Side-chain swaps in a nanobody against a putative pterin-4-alpha-carbinolamine dehydratase

The nanobody covers a largely hydrophobic helical face of its target, a putative bacterial pterin-4-alpha-carbinolamine dehydratase, along with a neighbouring loop and the edge of a strand. Nothing here is measured: every structure and every outcome is computed.

Target sequence: MHALTETELEVALSDLEGWEIEKDKLTKLFTFESFRDAMSFLMRLAFEVEEMNHHPEIENVYNKVRFSLTTHDAGSKVTEKDVKLARQIEKLY

Starting nanobody: QVQLVESGGGLVQPGGSLRLSCAASGFTFSSYFMTWVRQAPGKGPEWIATILQDGSTYYADSTKGRFTISRDNAKNTLYLQMTSLKPEDTALYYCARFYYRGGILYLNFYRGPGTQVTVSS

Here is the predicted structure of the unmutated complex.
């Protein structure tokens, strides 16, 4: 599993509105209408993430959810696995 | 060693009721989110309901008003009371535990093998 090059990251980010690289992690903040909506989303996502065998770091405060994606096996850098997970998160949102 | 064992499934007619149980051992039950999930043949897993440590409950739209999640921390048992069952509710039902603390959800979860619910004439 290989860390994405700067060029590959630029391409991936061009298709991922609102995502950015912060401290070597692919990061985005999502806002929901309520805590109930945020919790429902997170529970649905949990089972998709298990099937992908790739887990995001998640911070939740009320109706806000911040995802931070990285691949530990690649030196805690962003890989294609992280990009695929970000796309799945967007698809499920 | 963490174990979750579901029971109470079976064959029931449309409109019927069932009560599912999930017996937990190997961890401090009262400290975790507990969740019911189902998986119908040929489909991905579907979240049903979650009950937090403080007793707060959250339900998927597909089962809202028909299913009730509850927990008995003294018996280390999670429950799902199902009523007004429909053929679409046919699935393998399993429980899962999640750790959620300080605004952080940990997606590493443990689940049981499940109990089959079949709703059919």

Numbering runs sequentially along each chain, without an antibody scheme. At the start, the binder's CDR1 and CDR2 loops cover target F35, R36, M39 and M43, and its framework rests against target S40, M43, F47 and E51. CDR3 reaches from this helix to the target strand carrying I58 and N60. Each variant makes swaps in the best binder so far, called the parent sequence, and is compared with it.

Does Y58L+G103L confer improved recognition of the target? In the parent sequence, Y58 in CDR2 lies against target F35, R36 and M39, while G103 in CDR3 forms a backbone hydrogen bond with target N60. Yes, predicted recognition improves greatly, and this variant becomes the parent sequence. L58 still touches target R36 and M39, L103 keeps the backbone bond, and binder L52, Y100 and I104 gain packing against target F35, N60 and E59, respectively. A smaller residue at 58 may let the binder settle more closely, but neither swap is tested alone.

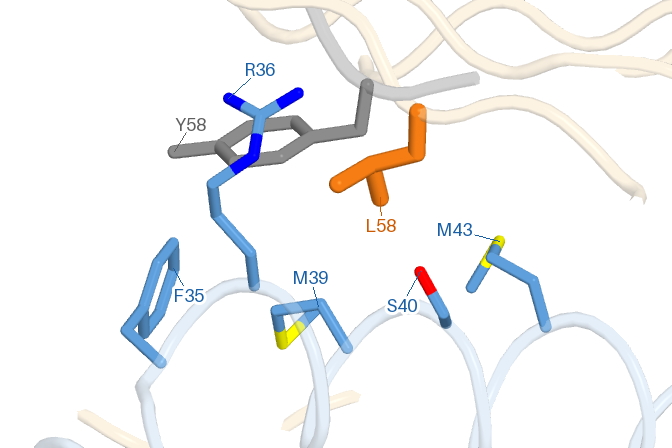
Y58L beside target F35, R36, M39, S40 and M43, with the old side chain gray, the new one orange and target residues blue. The close-ups each come from a single predicted structure, whose polar contacts are dashed; some don't hold up in repeat predictions, and the text doesn't count them.

How would you characterise the impact of N108V on the bound state? N108 in CDR3 only grazes H55 in the target loop. The modelled bound state is destabilised, and the swap is dropped. V108 makes fuller contact with H55, so added contact need not help. This peripheral position may prefer a polar side chain.

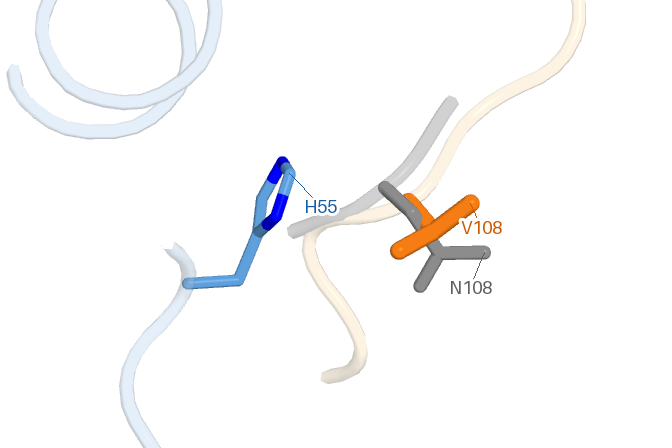
N108V beside target H55.

What happens to binding in the R101S+L103G variant? In CDR3, R101 has no lasting contact with the target, and L103 pairs with the backbone of target N60. Predicted binding stays put, so the parent sequence stands. G103 keeps the pairing, which needs no side chain, although Y100 loses a hydrogen bond to the target N60 backbone and I104 leaves target E59.

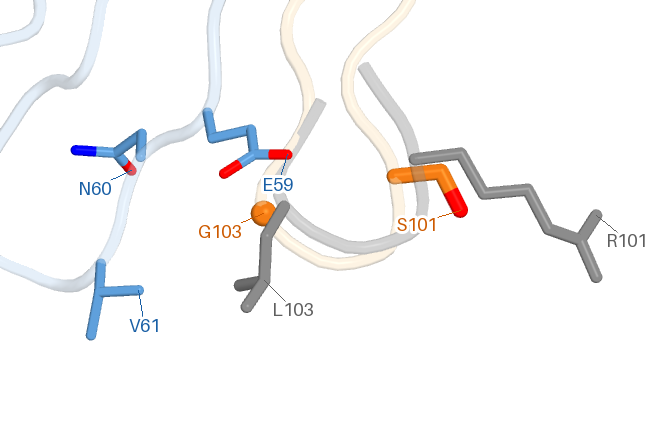
R101S+L103G with target E59, N60 and V61.

Will the target be bound less tightly after F98L? F98 in CDR3 sits against M43, A46 and F47 on the target helix. Yes, the prediction is for weaker binding, and F98 stays. L98 reaches only M43, while binder T50 loses target M43 and F109 loses target E50. In this parent sequence the smaller side chain probably fills the space less well, despite some contacts gained elsewhere.

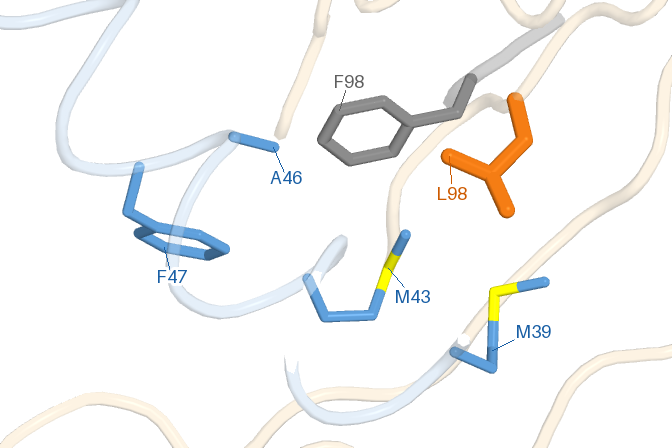
F98L with target M39, M43, A46 and F47.

Does Y100Q confer improved recognition of the target? Y100 in CDR3 touches target M39 and N60 and hydrogen-bonds to the latter, including its backbone. No; predicted recognition is essentially unaffected, and Y100 is kept. Q100 finds no steady partner and L103 loses its bond to target N60, but binder F33 gains target M43, and I104 and Y106 gain target E57. These new contacts may offset the losses.

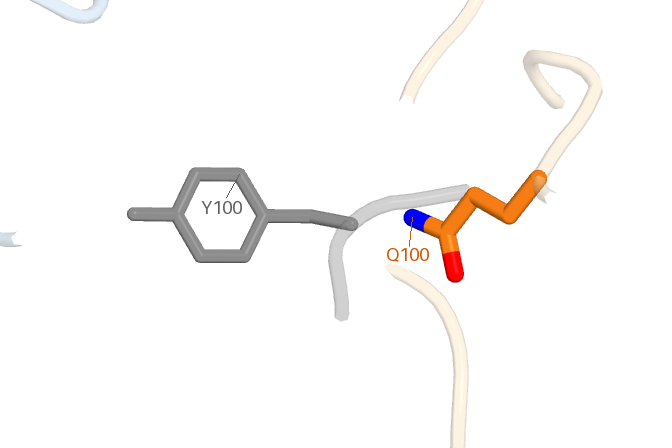
Y100Q, with the old binder laid onto the new pose and no target residue near enough to draw.

How would you characterise the impact of L52F+L58Y on the bound state? In CDR2, L52 touches target F35, and L58 touches target R36 and M39. The modelled bound state is strongly destabilised, so both leucines stay. Both new rings meet target F35, while binder F33, T35 and T50 lose target M39, F47 and M43, respectively. Two bulky rings in one corner may lever the binder away from the helix.

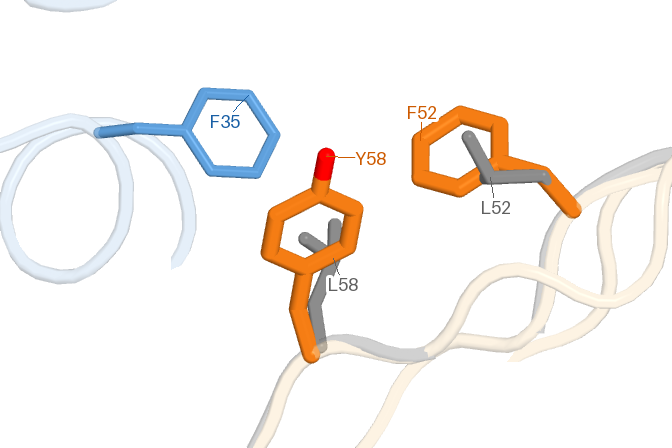
L52F+L58Y beside target F35, with the old binder laid onto the new pose.

What happens to binding in the Y100F variant? The swap removes the hydroxyl from Y100, which lies against target M39 and hydrogen-bonds to target N60. Binding is predicted to go down, and the swap is not kept. F100 makes no stable contact, and binder T35 loses target F47. Since glutamine is tolerated, a polar tip may matter more here than a ring, though the contacts do not fully explain the difference.

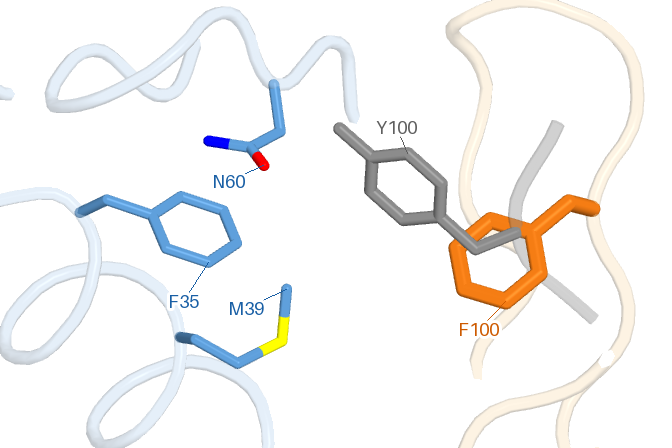
Y100F with target F35, M39 and N60.

Will the target be bound less tightly after L103Y+N108T? L103 bonds through its backbone to target N60, and N108 brushes target H55. No, it is expected to be held about equally tightly, and the parent sequence stands. Y103 keeps the bond and adds packing against target N60 and V61, while T108 still only brushes H55. Position 103 seems to contribute mainly through its backbone.

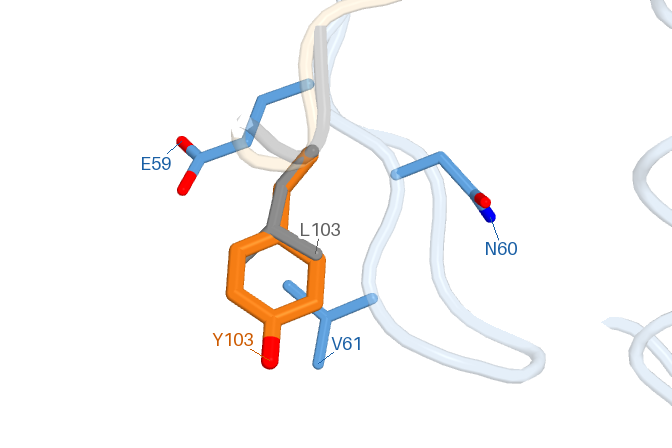
L103Y with target E59, N60 and V61.

Does L105F+L107V confer improved recognition of the target? In CDR3, L105 touches target L42 and M43 and pairs with the backbone of target I58, while L107 meets target L45, A46, P56 and I58. No; computed recognition is about the same, and both leucines remain. F105 preserves the old contacts and also packs against I58, and V107 meets target A46, V49, H55 and I58. This patch appears to accept some reshaping among hydrophobic side chains.

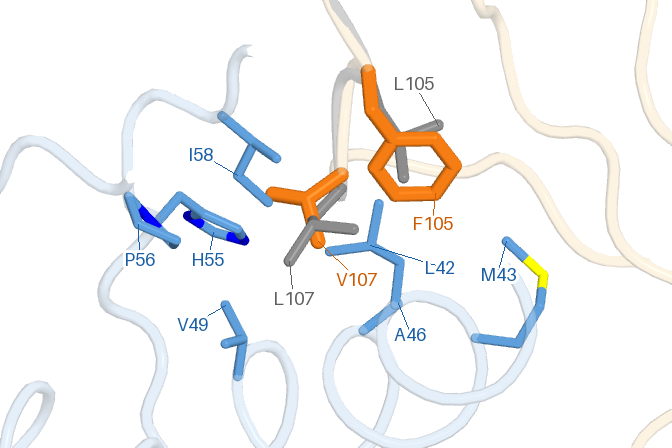
L105F+L107V with target L42, M43, A46, V49, H55, P56 and I58.

How would you characterise the impact of F98R+L105G on the bound state? F98 covers target M43, A46 and F47, and L105 engages target L42, M43 and I58. The bound state is predicted to be greatly destabilised, and the variant is dropped. No reliable pose emerges, so new contacts cannot be read. Placing a charge on a hydrophobic surface and removing a packing side chain could each be costly.

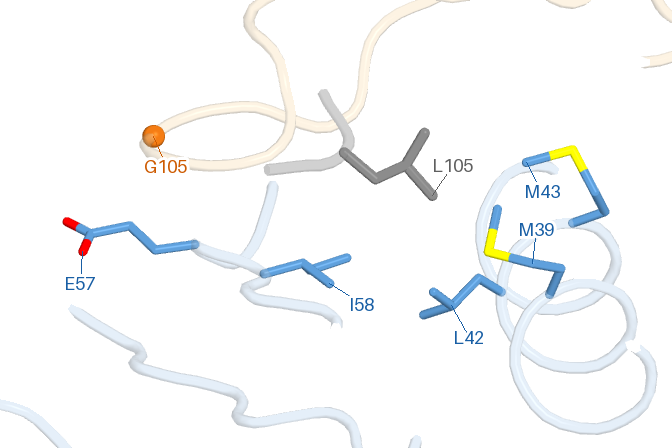
L105G, laid onto the earlier design's pose, with target M39, L42, M43, E57 and I58.

What happens to binding in the I104M+N108Q variant? I104 in CDR3 rests on target E59, and N108 skims target H55. Predicted binding stays put, as does the parent sequence. M104 touches target I58 and E59, Q108 sits more fully against H55, and L105 adds packing on target I58. These extra contacts apparently offer little net benefit.

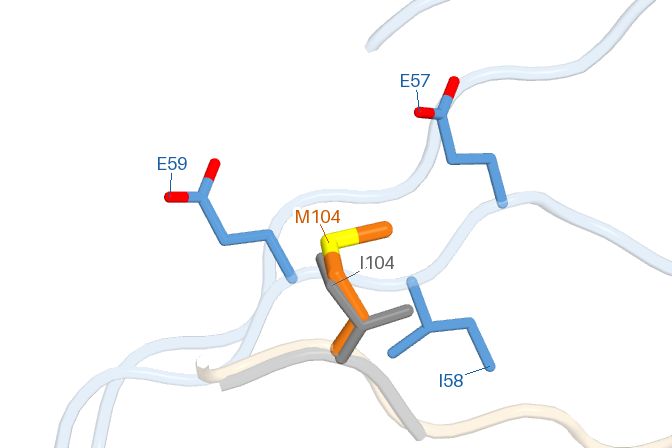
I104M with target E57, I58 and E59.

Will the target be bound less tightly after N108D? The swap puts a negative charge where N108 lightly touches target H55. Yes, less tightly in the prediction, and N108 stays. D108 has no steady partner, and Y100 loses its bond to the target N60 backbone. With valine also unfavourable, and threonine and glutamine tolerated in paired swaps, position 108 seems to prefer a neutral polar residue.

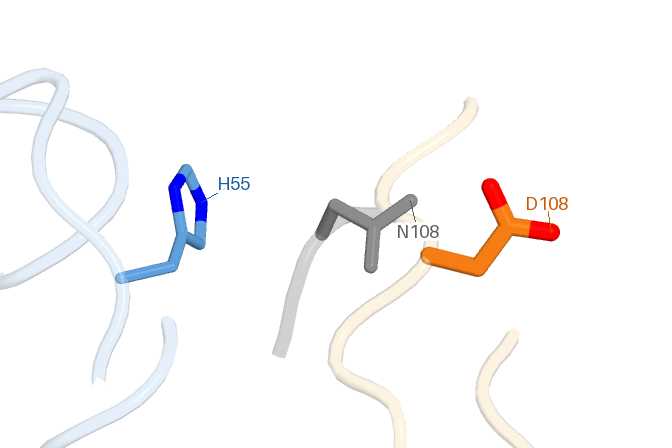
N108D beside target H55.

Does L103G+F109Y confer improved recognition of the target? L103 pairs with the backbone of target N60, and F109 in CDR3 lies against target F47 and E50. Yes, predicted recognition improves, and this variant becomes the parent sequence. Y109 keeps the ring's contacts and adds a hydrogen bond to E50. G103 keeps its pairing, although Y100 loses its bond to the target N60 backbone. L103G made little difference alongside R101S, so the new hydroxyl is a plausible contributor, but no variant isolates it.

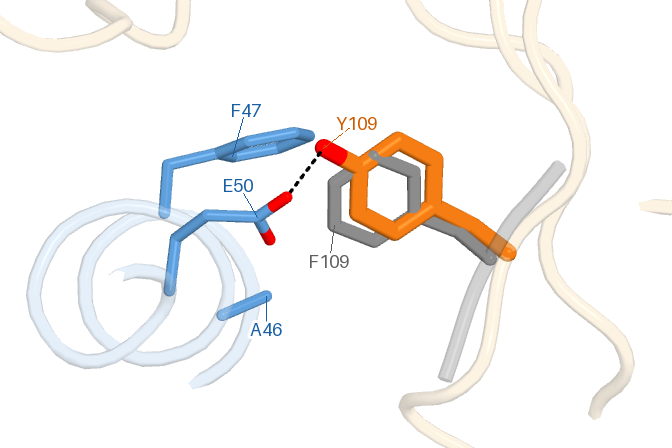
F109Y with target A46, F47 and E50.

How would you characterise the impact of Y100S+Y109R on the bound state? Y100 touches target M39 and bonds to target N60, while Y109 touches target F47 and bonds to target E50. The computed bound state is severely destabilised, and both tyrosines stay. The binder cannot be placed with confidence. Losing aromatic packing at both sites may be responsible, and any attraction between arginine and E50 appears not to compensate.

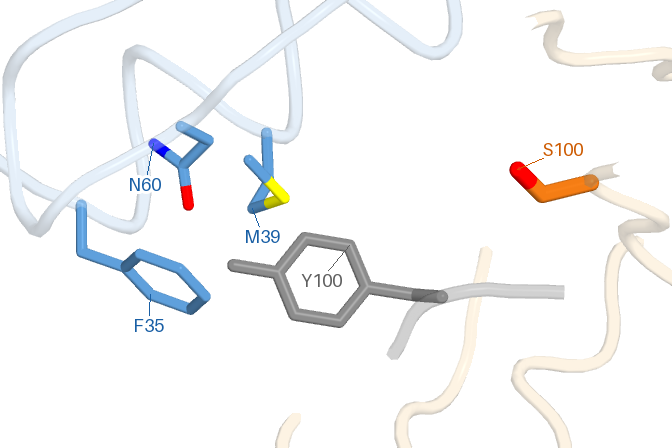
Y100S, laid onto the earlier design's pose, with target F35, M39 and N60.

What happens to binding in the L58F+Y100V variant? L58 rests on target R36 and M39, and Y100 spans target M39 and N60. Binding is expected to go down, so neither swap is kept. F58 adds contact with target F35, but V100 has no lasting contact, G103 loses its bond to target N60, and L105 leaves target L42. A nonpolar residue at 100 or a ring at 58 may be responsible; each also appears in an earlier, less favourable variant.

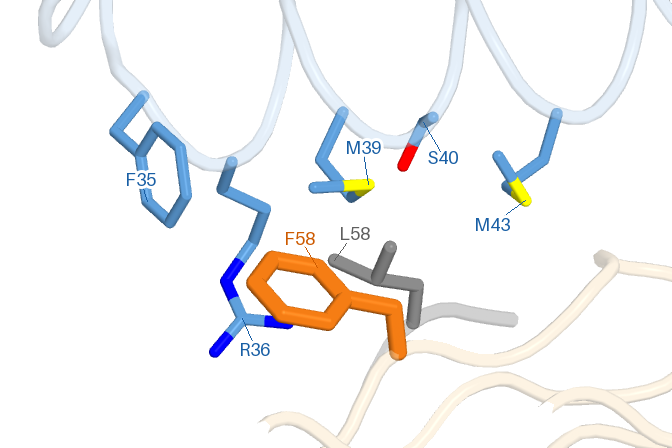
L58F with target F35, R36, M39, S40 and M43.

Will the target be bound less tightly after Y99P+N108D? Neither CDR3 residue touches the target consistently in the current parent sequence. Yes, modelled binding is weaker, and the variant is set aside. P99 makes no steady contact and D108 only grazes target H55, so contacts explain little. Proline may distort the loop, and aspartate is already unfavourable alone in the previous parent sequence.

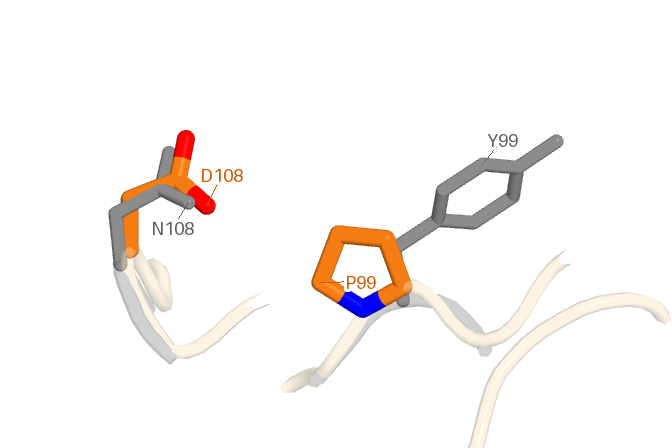
Y99P+N108D, with no target residue near enough to draw.

Does F98L confer improved recognition of the target in the current parent sequence? F98 still sits against target M43, A46 and F47. Yes, predicted recognition improves, and the swap is carried forward. L98 now holds both M43 and F47. Binder F33 gains target M43, A96 gains target F47, and framework W47 gains a backbone hydrogen bond to target E48, while L107 leaves target A46 and Y109 leaves target E50. The earlier, unfavourable F98L variant differs only in having L103 and F109, so G103 and Y109 together may allow a seating on the helix that suits the smaller side chain.

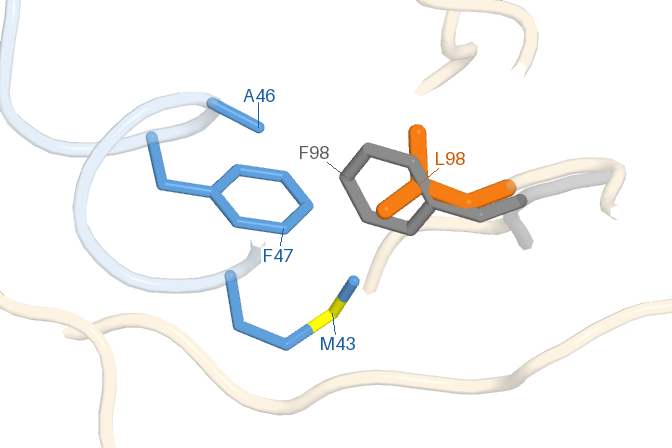
F98L with target M43, A46 and F47.

How would you characterise the impact of L105Y+Y109R on the bound state? L105 nestles among target L42, M43 and I58 and pairs with the I58 backbone, while Y109 rests on target F47. The modelled bound state is greatly destabilised, and the parent sequence stands. There is no dependable pose to inspect. Tyrosine may be too polar for the patch around 105, and arginine may suit F47 poorly, but their effects cannot be separated.

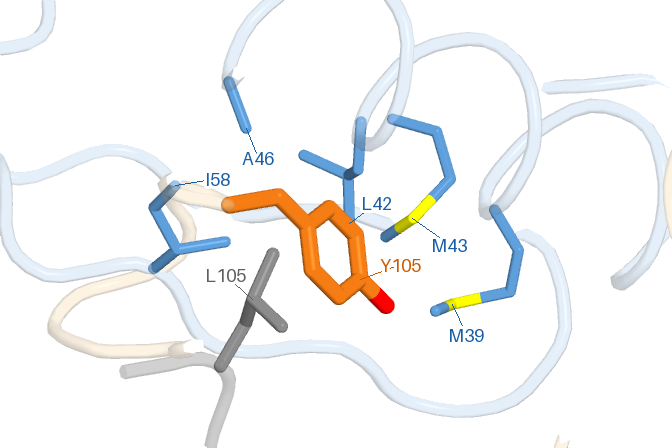
L105Y, laid onto the earlier design's pose, with target M39, L42, M43, A46 and I58.

The best design in the series carries Y58L+F98L+F109Y, with position 103 back at glycine. It is predicted to bind far better than the start, and its interface is modelled with confidence.

Final nanobody: QVQLVESGGGLVQPGGSLRLSCAASGFTFSSYFMTWVRQAPGKGPEWIATILQDGSTLYADSTKGRFTISRDNAKNTLYLQMTSLKPEDTALYYCARLYYRGGILYLNYYRGPGTQVTVSS

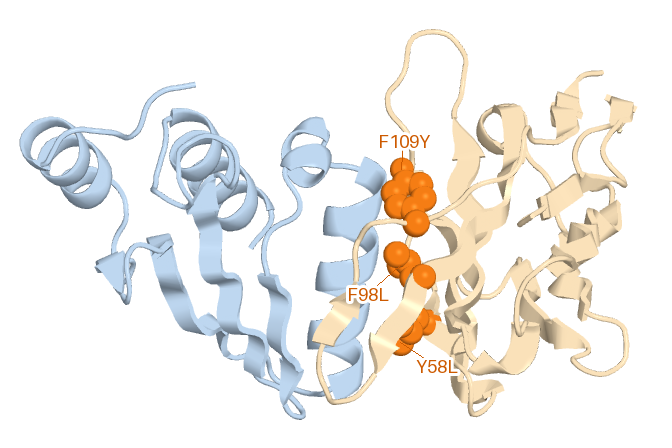
The whole final complex, with the target pale blue, the binder pale orange and side chains that differ from the start as orange spheres.

The predictions favor a binder that covers the target helix with hydrophobic side chains and pairs its backbone with the adjoining strand. Binder F33, W47, L98 and Y109, helped by T35, V37, T50 and A96, cover target M39, M43 and F47. Leucines at binder 52 and 58 suit the corner around target F35 and R36. Binder 103 and 105 supply backbone bonds to target N60 and I58; the first accepts varied side chains, while 105 and its neighbour 107 fare well with hydrophobic ones.

They also favor tyrosine or glutamine at binder 100, a neutral polar residue at 108 and an aromatic ring at 109. Position 98 is best kept hydrophobic, with leucine preferred alongside G103 and Y109, and phenylalanine alongside L103 and F109. They argue against phenylalanine at 100 and valine or aspartate at 108. On the less direct evidence of paired swaps, they also discourage rings at both 52 and 58, arginine at 98 or 109, proline at 99, serine or valine at 100, and glycine or tyrosine at 105.